# Shaping a nanobody against profilin-1

Our target is profilin-1, an actin-binding protein from Caenorhabditis elegans: MSGWNAYIDTMTAAAPSIKRCAIVGAADGSVWARTEADNVFKASEEELKTFVALFNDVTQVPAKGADIEGVHYVVPRTEESLIFGKKENTGFFAVKTKSAVLIAVYEGPNEVAAQVRKAVESMQTYLNNAGY

Our starting binder is a nanobody of 120 residues: EVQLVESGGGLVQPGGSLTLSCAASGFTFDDYALAWYRQAPGKKRELVAGISSGGSTVYMDSVKGRFTISRDNAKNSVYLQMNSLRAEDTAVYYCAAPLPPPSGYGFDYWGQGTLVTVSS

Computed backbone of the complex, before any changes:
């Protein structure tokens, strides 16, 4: 699991507005890596299992919203492998790869959100091309 | 063409109530989350409340417990019930939707707004 921490560092460096992020298994939500220390990504195993299952049918997500770290977000819309949510001045972007889900929680306005989306989608592409 | 038309703003005393309405057209209303934003003079726009297509909600902390967002999909309308109004709630209120182009990052389409003034 220590090798996966480098990908956390890459995403947070690419978009400094990311406050917390994680890489979790797409099948079960198991944590492969996450931000630690002062910026601990604090989602329970049960919450992550429920969260990654949203990717089984993303068309249902805008009706329900999504919960991460005990926070409920409105999901404006989805794309085939992308879920994003909004609450106040915070949000998240989550993307699915072949084997994983990348989750980034950020603070800031819509201009910041564009940087966060680009960072997670770039990692999504990298991991997919590497077979993950 | 997409339209979002807000109404229901006005002058009200502190502690009073108002109901804002937003009539939507030109898109498949039922498929999308909707939101209310507000902008006070000299301030940035802020998300006041959001509602998913199935009815779950989020609120900014300062309005939680006082404001209620709701939707009526049969009427293509979203509402904001505002109770216990305070002077700091004075703002132009905007209805917003996450409409095309698909690469948007949130609620990118806005109505003209409706003014709410809370003054003694």
């Amino acid at each position: 699991m220590s090798g996966w921490n480098a990908y956390i560092d890459t995403m947070t460096a690419a978009a400094p507005s990311i406050k917390r992020c994680a890489i979790v298994g797409a099948a079960d939500g198991s944590v492969w890596a996450r931000t630690e220390a002062d910026n601990v990504f604090k989602a329970s195993e049960e919450e992550l299992k429920t969260f990654v299952a949203l990717f089984n049918d993303v068309t249902q997500v805008p009706a329900k919203g999504a919960d991460i770290e005990g926070v409920h977000y409105v999901v404006p819309r989805t794309e085939e492998s992308l879920i994003f949510g909004k609450k106040e001045n915070t949000g998240f972007f989550a993307v699915k790869t072949k084997s994983a889900v990348l989750i980034a929680v950020y603070e800031g306005p819509n201009e910041v959100a564009a940087q966060v989306r680009k960072a997670v989608e770039s990692m999504q592409t990298y991991l997919n091309n590497a077979g993950y | 063409e997409v339209q979002l038309v807000e109404s229901g703003g006005g002058l009200v005393q502190p502690g009073g109530s108002l109901t804002l309405s937003c009539a939507a057209s030109g898109f498949t209303f039922d498929d999308y989350a909707l939101a209310w934003y507000r902008q006070a003079p000299g301030k940035k726009r802020e998300l006041v409340a959001g509602i998913s297509s199935g009815g779950s909600t989020v609120y900014m902390d300062s309005v939680k417990g006082r404001f209620t967002i709701s939707r009526d999909n049969a009427k293509n309308s979203v509402y904001l019930q505002m109770n216990s109004l305070r002077a700091e709630d004075t703002a132009v209120y905007y209805c917003a939707a996450p409409l095309p182009p698909p690469s948007g990052y949130g609620f990118d389409y806005w109505g003209q707004g409706t003014l709410v003034t809370v003054s003694s």

The site we will follow runs from the target's helical P62, A63 and K64, along a strand bearing H72 and V74, into a loop containing P76 and R77. It also takes in K86 to E88 and a helix carrying N110, A113, A114 and R117.

Every structure and outcome you will meet is computed, not measured. Numbering is sequential along each chain and follows no antibody scheme. Swaps are always in the binder, and each trial starts from the best design so far, our working design.

## CDR1 and CDR3

We begin with A to S at position 33 and S to Y at 103. The starting design has no reliable placement on the target, so we cannot say what either residue touches. Following these swaps, the target is predicted to be bound about as well as before. The placement stays uncertain, and we keep the starting design.

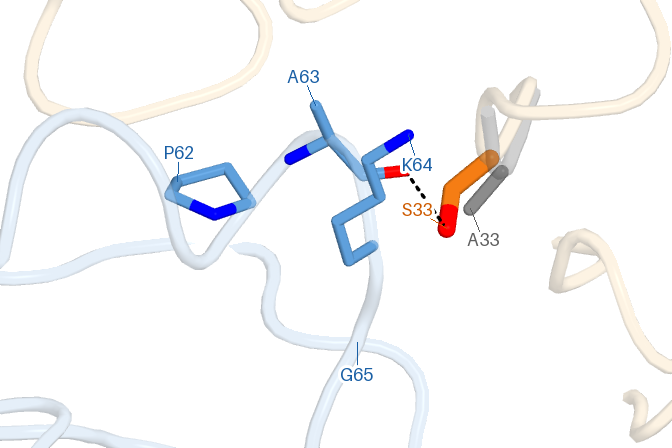
A to S at 33 near target P62 to G65, with the old binder laid onto the new pose; the old side chain is gray, the new one orange and the target blue. These views use one predicted model apiece and draw its polar contacts as dashes; some don't hold up in repeat predictions, and the text doesn't count them.

Trial 2 pairs P to E at position 101 with S to Y at 103, again with no known contacts. The variant's predicted affinity stays equally poor. It still has no settled position, so tyrosine at 103 has helped in neither pairing.

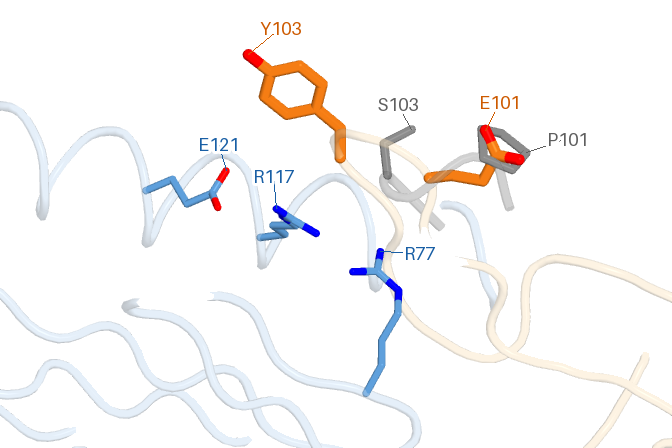
P to E at 101 and S to Y at 103, with target R77, R117 and E121.

From the same start, trial 3 swaps D to N at position 31, L to S at 99 and S to E at 103. Binding probably improves, and this becomes our working design. Now we have contacts: binder N31 grazes target P62 and P76, while S99 and E103 make backbone hydrogen bonds to target R77. Glutamate may suit this arginine-bearing surface, but we cannot credit any single swap.

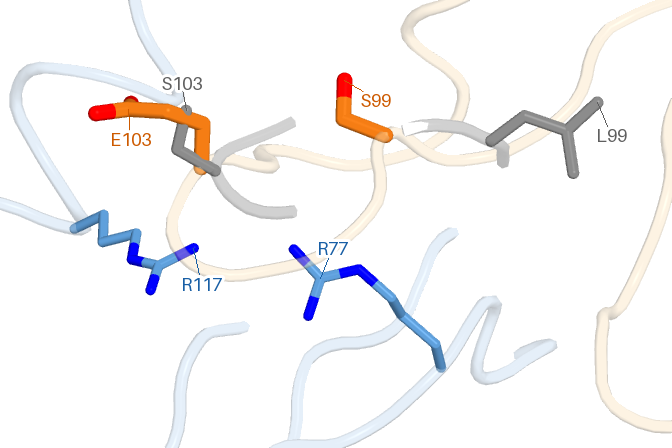
S to E at 103 and L to S at 99, with target R77 and R117.

Trial 4 swaps S to K at position 99, where the backbone bonds to target R77. The modelled complex appears about as stable as the working design's, so serine stays. Lysine makes the same bond, which plausibly explains the tie, since a backbone contact needs no particular side chain.

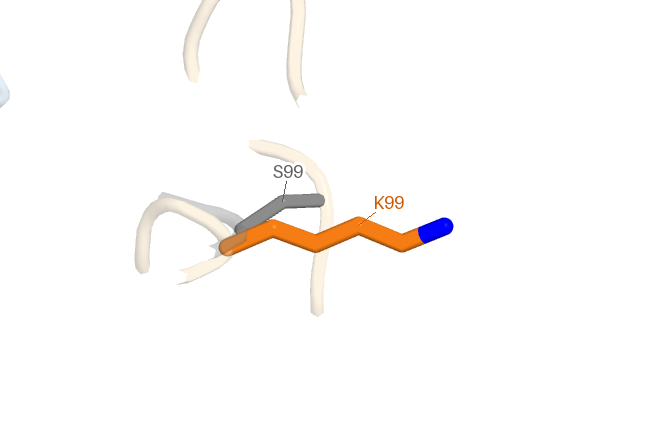
S to K at 99, with no target residue close enough to draw.

## CDR2 and its neighbouring loops

Trial 5 swaps I to L at position 51, S to I at 52 and F to D at 107. Binder I51 brushes target V74, S52 hydrogen-bonds to the backbone of target A63, and F107 rests against target V74, P76 and K86. Computationally, this binder compares unfavorably with the working design, and we drop it. It has no dependable placement, perhaps because a charge replaces a ring on a largely nonpolar patch, or because isoleucine crowds position 52.

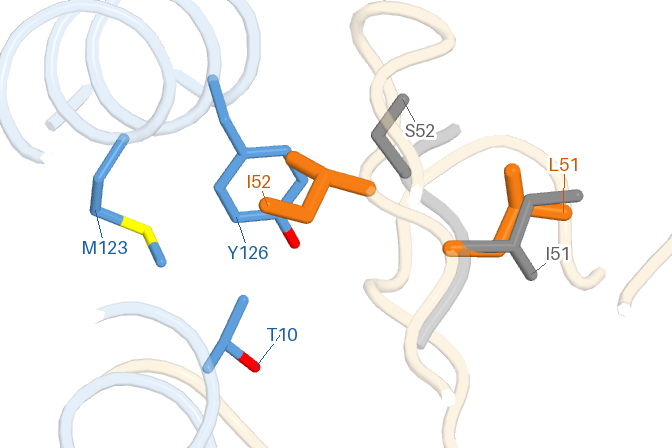
S to I at 52 and I to L at 51, with target T10, M123 and Y126 and the old binder laid onto the new pose.

Trial 6 swaps L to M at position 34, which has no steady contact, and S to G at 52, the serine bonded to target A63. Following these swaps, the target is expected to be bound far better, and we keep both. Binder M34 still makes no lasting contact, and G52 skims target P62, A63 and V74. Nearby, binder S56 gains packing against target K64 and a hydrogen bond to target H72. Glycine may let the loop settle closer, though methionine could also contribute from within the fold.

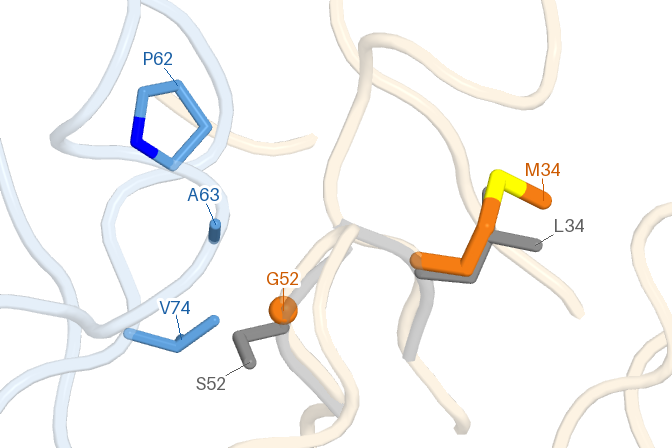
S to G at 52 and L to M at 34, with target P62, A63 and V74.

Trial 7 swaps P to H at position 101 and Y to I at 105. The proline lies against target R77 and E79, the tyrosine against target A113, A114 and R117. Predicted affinity is roughly maintained, and the working design stands. Binder H101 makes a backbone bond to target R77, and I105 meets target F93, N110, A113 and A114. Those gains may be offset by lost hydrogen bonds from binder S56, E103 and F107 to target H72, R77 and N110, respectively.

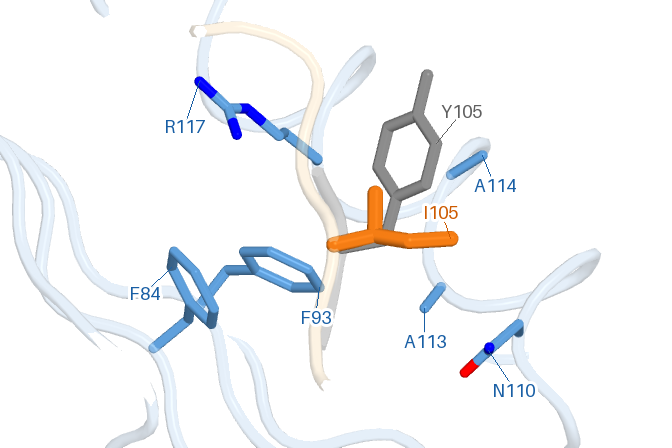
Y to I at 105, with target F93, N110, A113, A114 and R117.

Trial 8 swaps N to T at position 31 and S to D at 56. The asparagine grazes target P62 and P76. The serine leans on target K64 and hydrogen-bonds to its backbone and to target H72. Binding probably improves, so both swaps go forward. Binder T31 brushes only target P62, while D56 packs against target K64 and H72, keeping the histidine bond. A negative charge beside lysine is an attractive explanation, although no salt bridge appears and the swap is not tested alone.

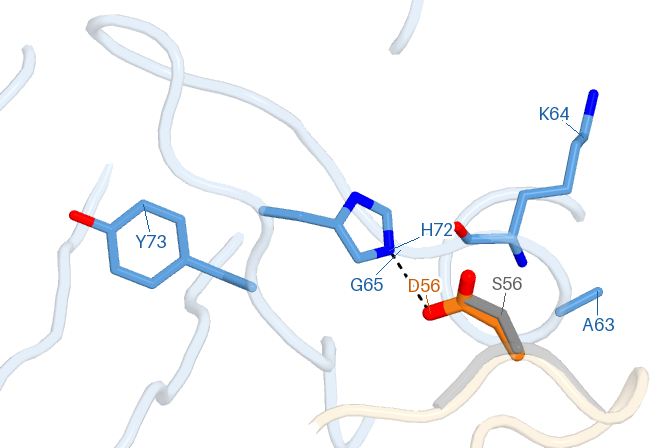
S to D at 56, with target A63, K64, G65, H72 and Y73.

## The face over target V74 and P76

Trial 9 swaps G to Y at position 50, S to F at 53, Y to K at 105 and F to V at 107. Binder G50 just reaches target V74, and S53 bonds to the backbones of target P62 and A63. Binder Y105 lies on the target's R117 helix, while F107 covers target V74, P76 and K86 and makes a backbone bond to target N110.

The modelled complex appears far less stable, and we discard it. No reliable arrangement emerges. New rings may crowd CDR2, and lysine at 105 may repel target R117.

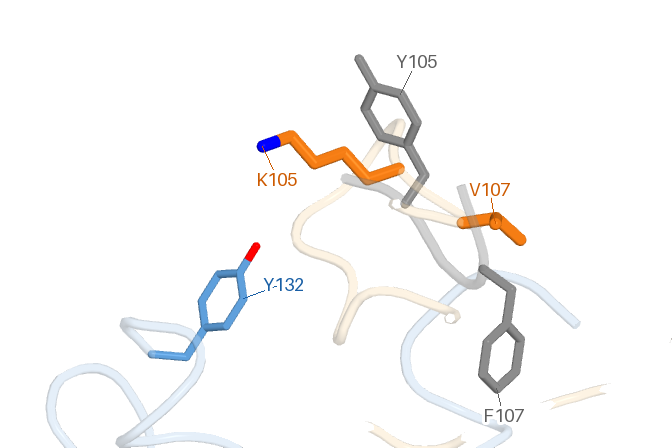
Y to K at 105 and F to V at 107, with target Y132 and the old binder laid onto the new pose.

Trial 10 swaps Y to L at position 32, A to W at 33, S to L at 53, V to Y at 58 and P to W at 102. In that order, the old residues contact the target at R77, at P76, at P62 and A63, along H72 to V74, and at R117. Computationally, this binder compares very unfavorably with the working design, which stays. We have no trustworthy new contacts, but most of these swaps add bulk where the fit is probably already close.

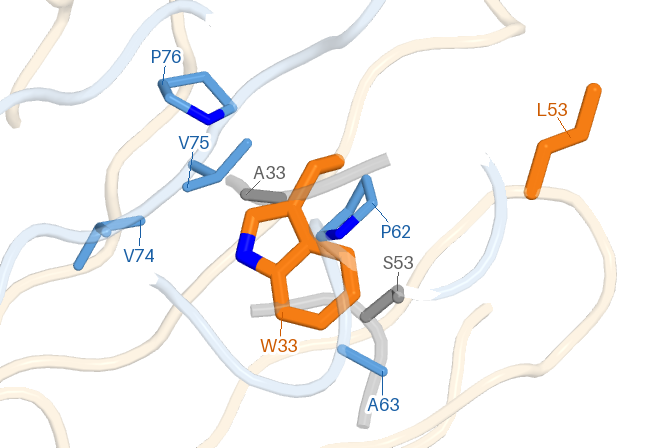
A to W at 33 and S to L at 53, with target P62, A63 and V74 to P76.

## Around target P62 and R77

Trial 11 swaps I to V at position 51, S to P at 53, G to D at 55, S to K at 99 and P to E at 100. Binder I51, G55 and P100 lightly touch target V74, A63 and R77, respectively. Binder S53 bonds to target P62 and A63, and S99 to target R77.

Following these swaps, the target is predicted to be bound better, and we adopt them all. Binder P53 now packs against target P62 and A63 without hydrogen bonds, and G54 loses its backbone bond to target A63. The other swapped positions keep their contacts, so the contacts do not explain this gain.

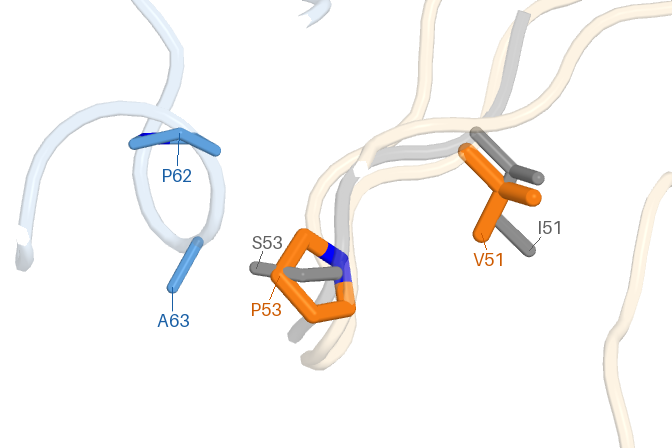
S to P at 53 and I to V at 51, with target P62 and A63.

Trial 12 swaps D to N at position 30, which has no steady contact, and P to S at 53, which sits against target P62 and A63. Predicted affinity holds about level, so we keep the working design. Binder N30 stays uninvolved, while S53 regains its bonds to both target backbones. Perhaps proline's rigidity is worth about as much as serine's bonds.

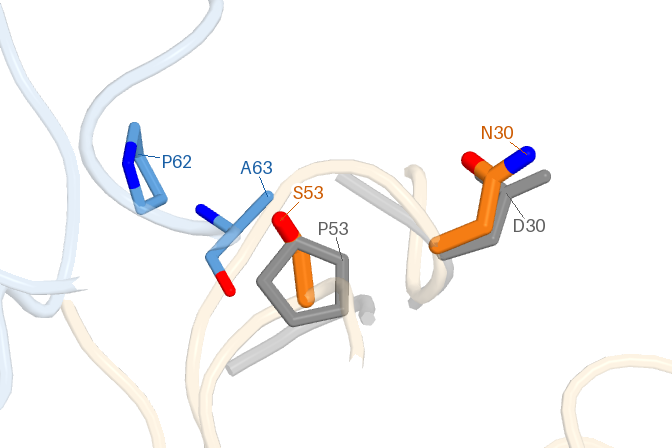
P to S at 53 and D to N at 30, with target P62 and A63.

## From target K87 across the interface

Trial 13 swaps Y to W at position 59, P to F at 98, Y to Q at 105 and D to F at 108. Binder Y59 makes a backbone bond to target K87, and P98 rests on target P76 and R77. Binder Y105 covers target A113, A114 and R117, and D108 hydrogen-bonds to target N110. Binding probably deteriorates sharply, and we keep none of these. The binder cannot be placed reliably, possibly because CDR3 loses both its shape and its packing.

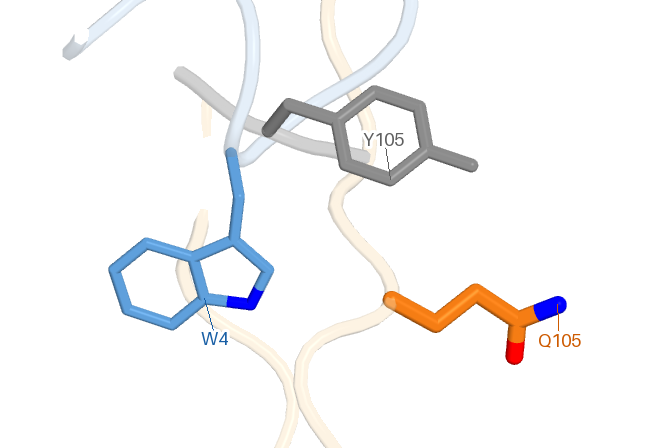
Y to Q at 105, with target W4 and the old binder laid onto the new pose.

Trial 14 swaps P to S at position 53, beside target P62 and A63, and Y to F at 59, bonded to target K87. The modelled complex appears about as stable, leaving the working design unchanged. Serine again recovers its hydrogen bonds, and phenylalanine keeps the backbone bond to target K87. The tyrosine's hydroxyl therefore seems dispensable.

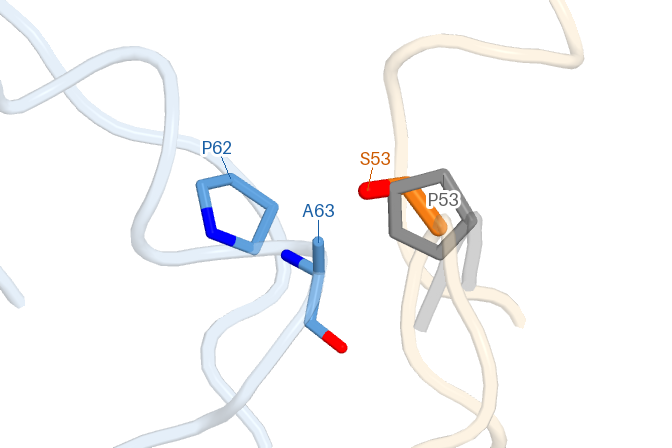
P to S at 53, with target P62 and A63.

Trial 15 swaps G to W at position 50, D to E at 56, Y to W at 59 and Y to L at 105. In order, the old residues meet the target at V74, at K64 and H72, at K87, and along the R117 helix. Computationally, this binder fares far worse than the working design, and we set it aside. Its placement is uncertain. As in trial 9, a ring at position 50 may lack room, but tryptophan at 59 is also a repeat suspect.

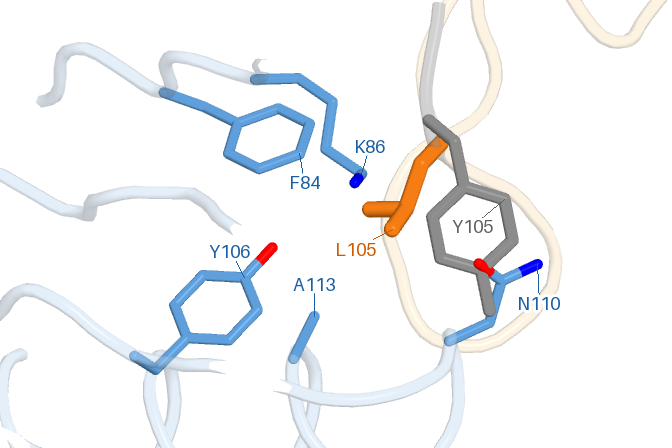
Y to L at 105, with target F84, K86, Y106, N110 and A113 and the old binder laid onto the new pose.

## The loop tips

Trial 16 swaps D to N at position 30, T to V at 31, P to T at 53, G to A at 54 and D to G at 55. Binder D30 has no steady contact, and T31 grazes target P62. Binder P53 rests on target P62 and A63, while G54 and D55 skim that alanine.

Following these swaps, the target is expected to be bound slightly better, and we carry them forward. Binder T53 packs against target P62 and bonds to the backbones of target P62 and A63, while A54 now rests on target A63. The other swapped positions keep their contacts as they were, so a snugger CDR2 tip may account for the small gain.

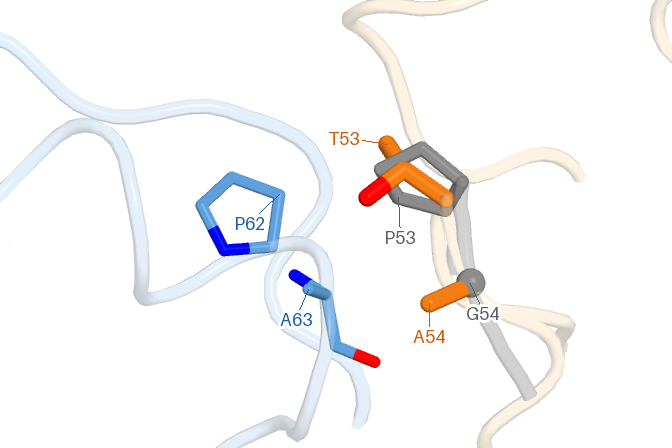
P to T at 53 and G to A at 54, with target P62 and A63.

Trial 17 swaps E to T at position 103 and G to Q at 104, whose backbones bond to target R77 and R117, respectively. Predicted affinity decreases, and the working design stands. Binder T103 only brushes target R117, and Q104 makes a backbone bond to target R77. Binder Y105 trades packing on target A113 for target F93 and gains a bond to target R117, while P102 loses its own bond to that arginine. Losing the negative charge, or glycine's flexibility, may shift the loop into a poorer fit.

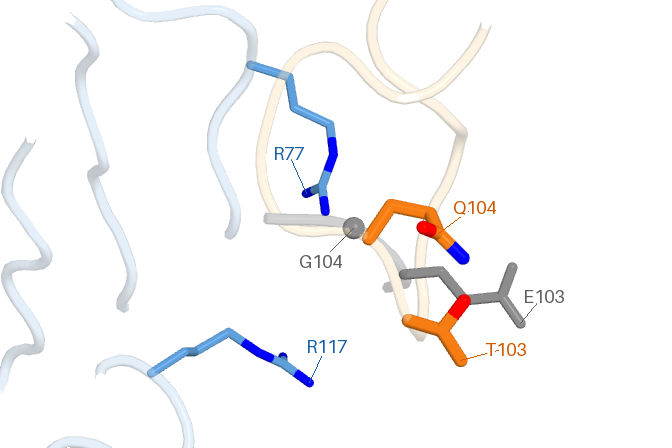
G to Q at 104 and E to T at 103, with target R77 and R117.

## The whole interface

The best design comes from trial 16, building on trials 3, 6, 8 and 11. It has a confidently modelled interface and is predicted to bind far better than the start.

Here is its sequence: EVQLVESGGGLVQPGGSLTLSCAASGFTFNVYAMAWYRQAPGKKRELVAGVGTAGDTVYMDSVKGRFTISRDNAKNSVYLQMNSLRAEDTAVYYCAAPKEPPEGYGFDYWGQGTLVTVSS

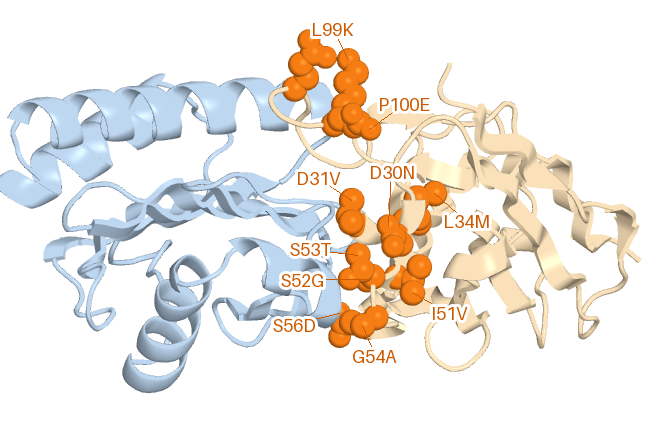
The final complex, with the target pale blue, the binder pale orange and side chains that differ from the start as orange spheres.

So what does this target want? The predictions favor nonpolar cover over target V74 and P76, supplied by binder A33, V58, P98 and F107. Binder Y105 covers the R117 helix, though isoleucine is tolerated there in one pairing. At the edge, framework L47 and M60 pack against the target's K86 to E88 stretch, and binder D61 forms a salt bridge with target K87.

In CDR2, they favor compact residues: glycine at 50 and 52, threonine, serine or proline at 53, alanine or glycine at 54, and aspartate at 56 beside target K64 and H72.

Around target R77 and R117, they favor packing from binder Y32 and P101, with backbone hydrogen bonds from positions 99 and 102 to 104. Serine or lysine serves at 99, while E103 and G104 are best kept as a pair.

Finally, the predictions argue against added bulk at 33, 50, 52 and 53, and against charged or strongly polar replacements at 105 and 107. Those warnings come from swaps made in groups, so we can trust the overall pattern more than any single position.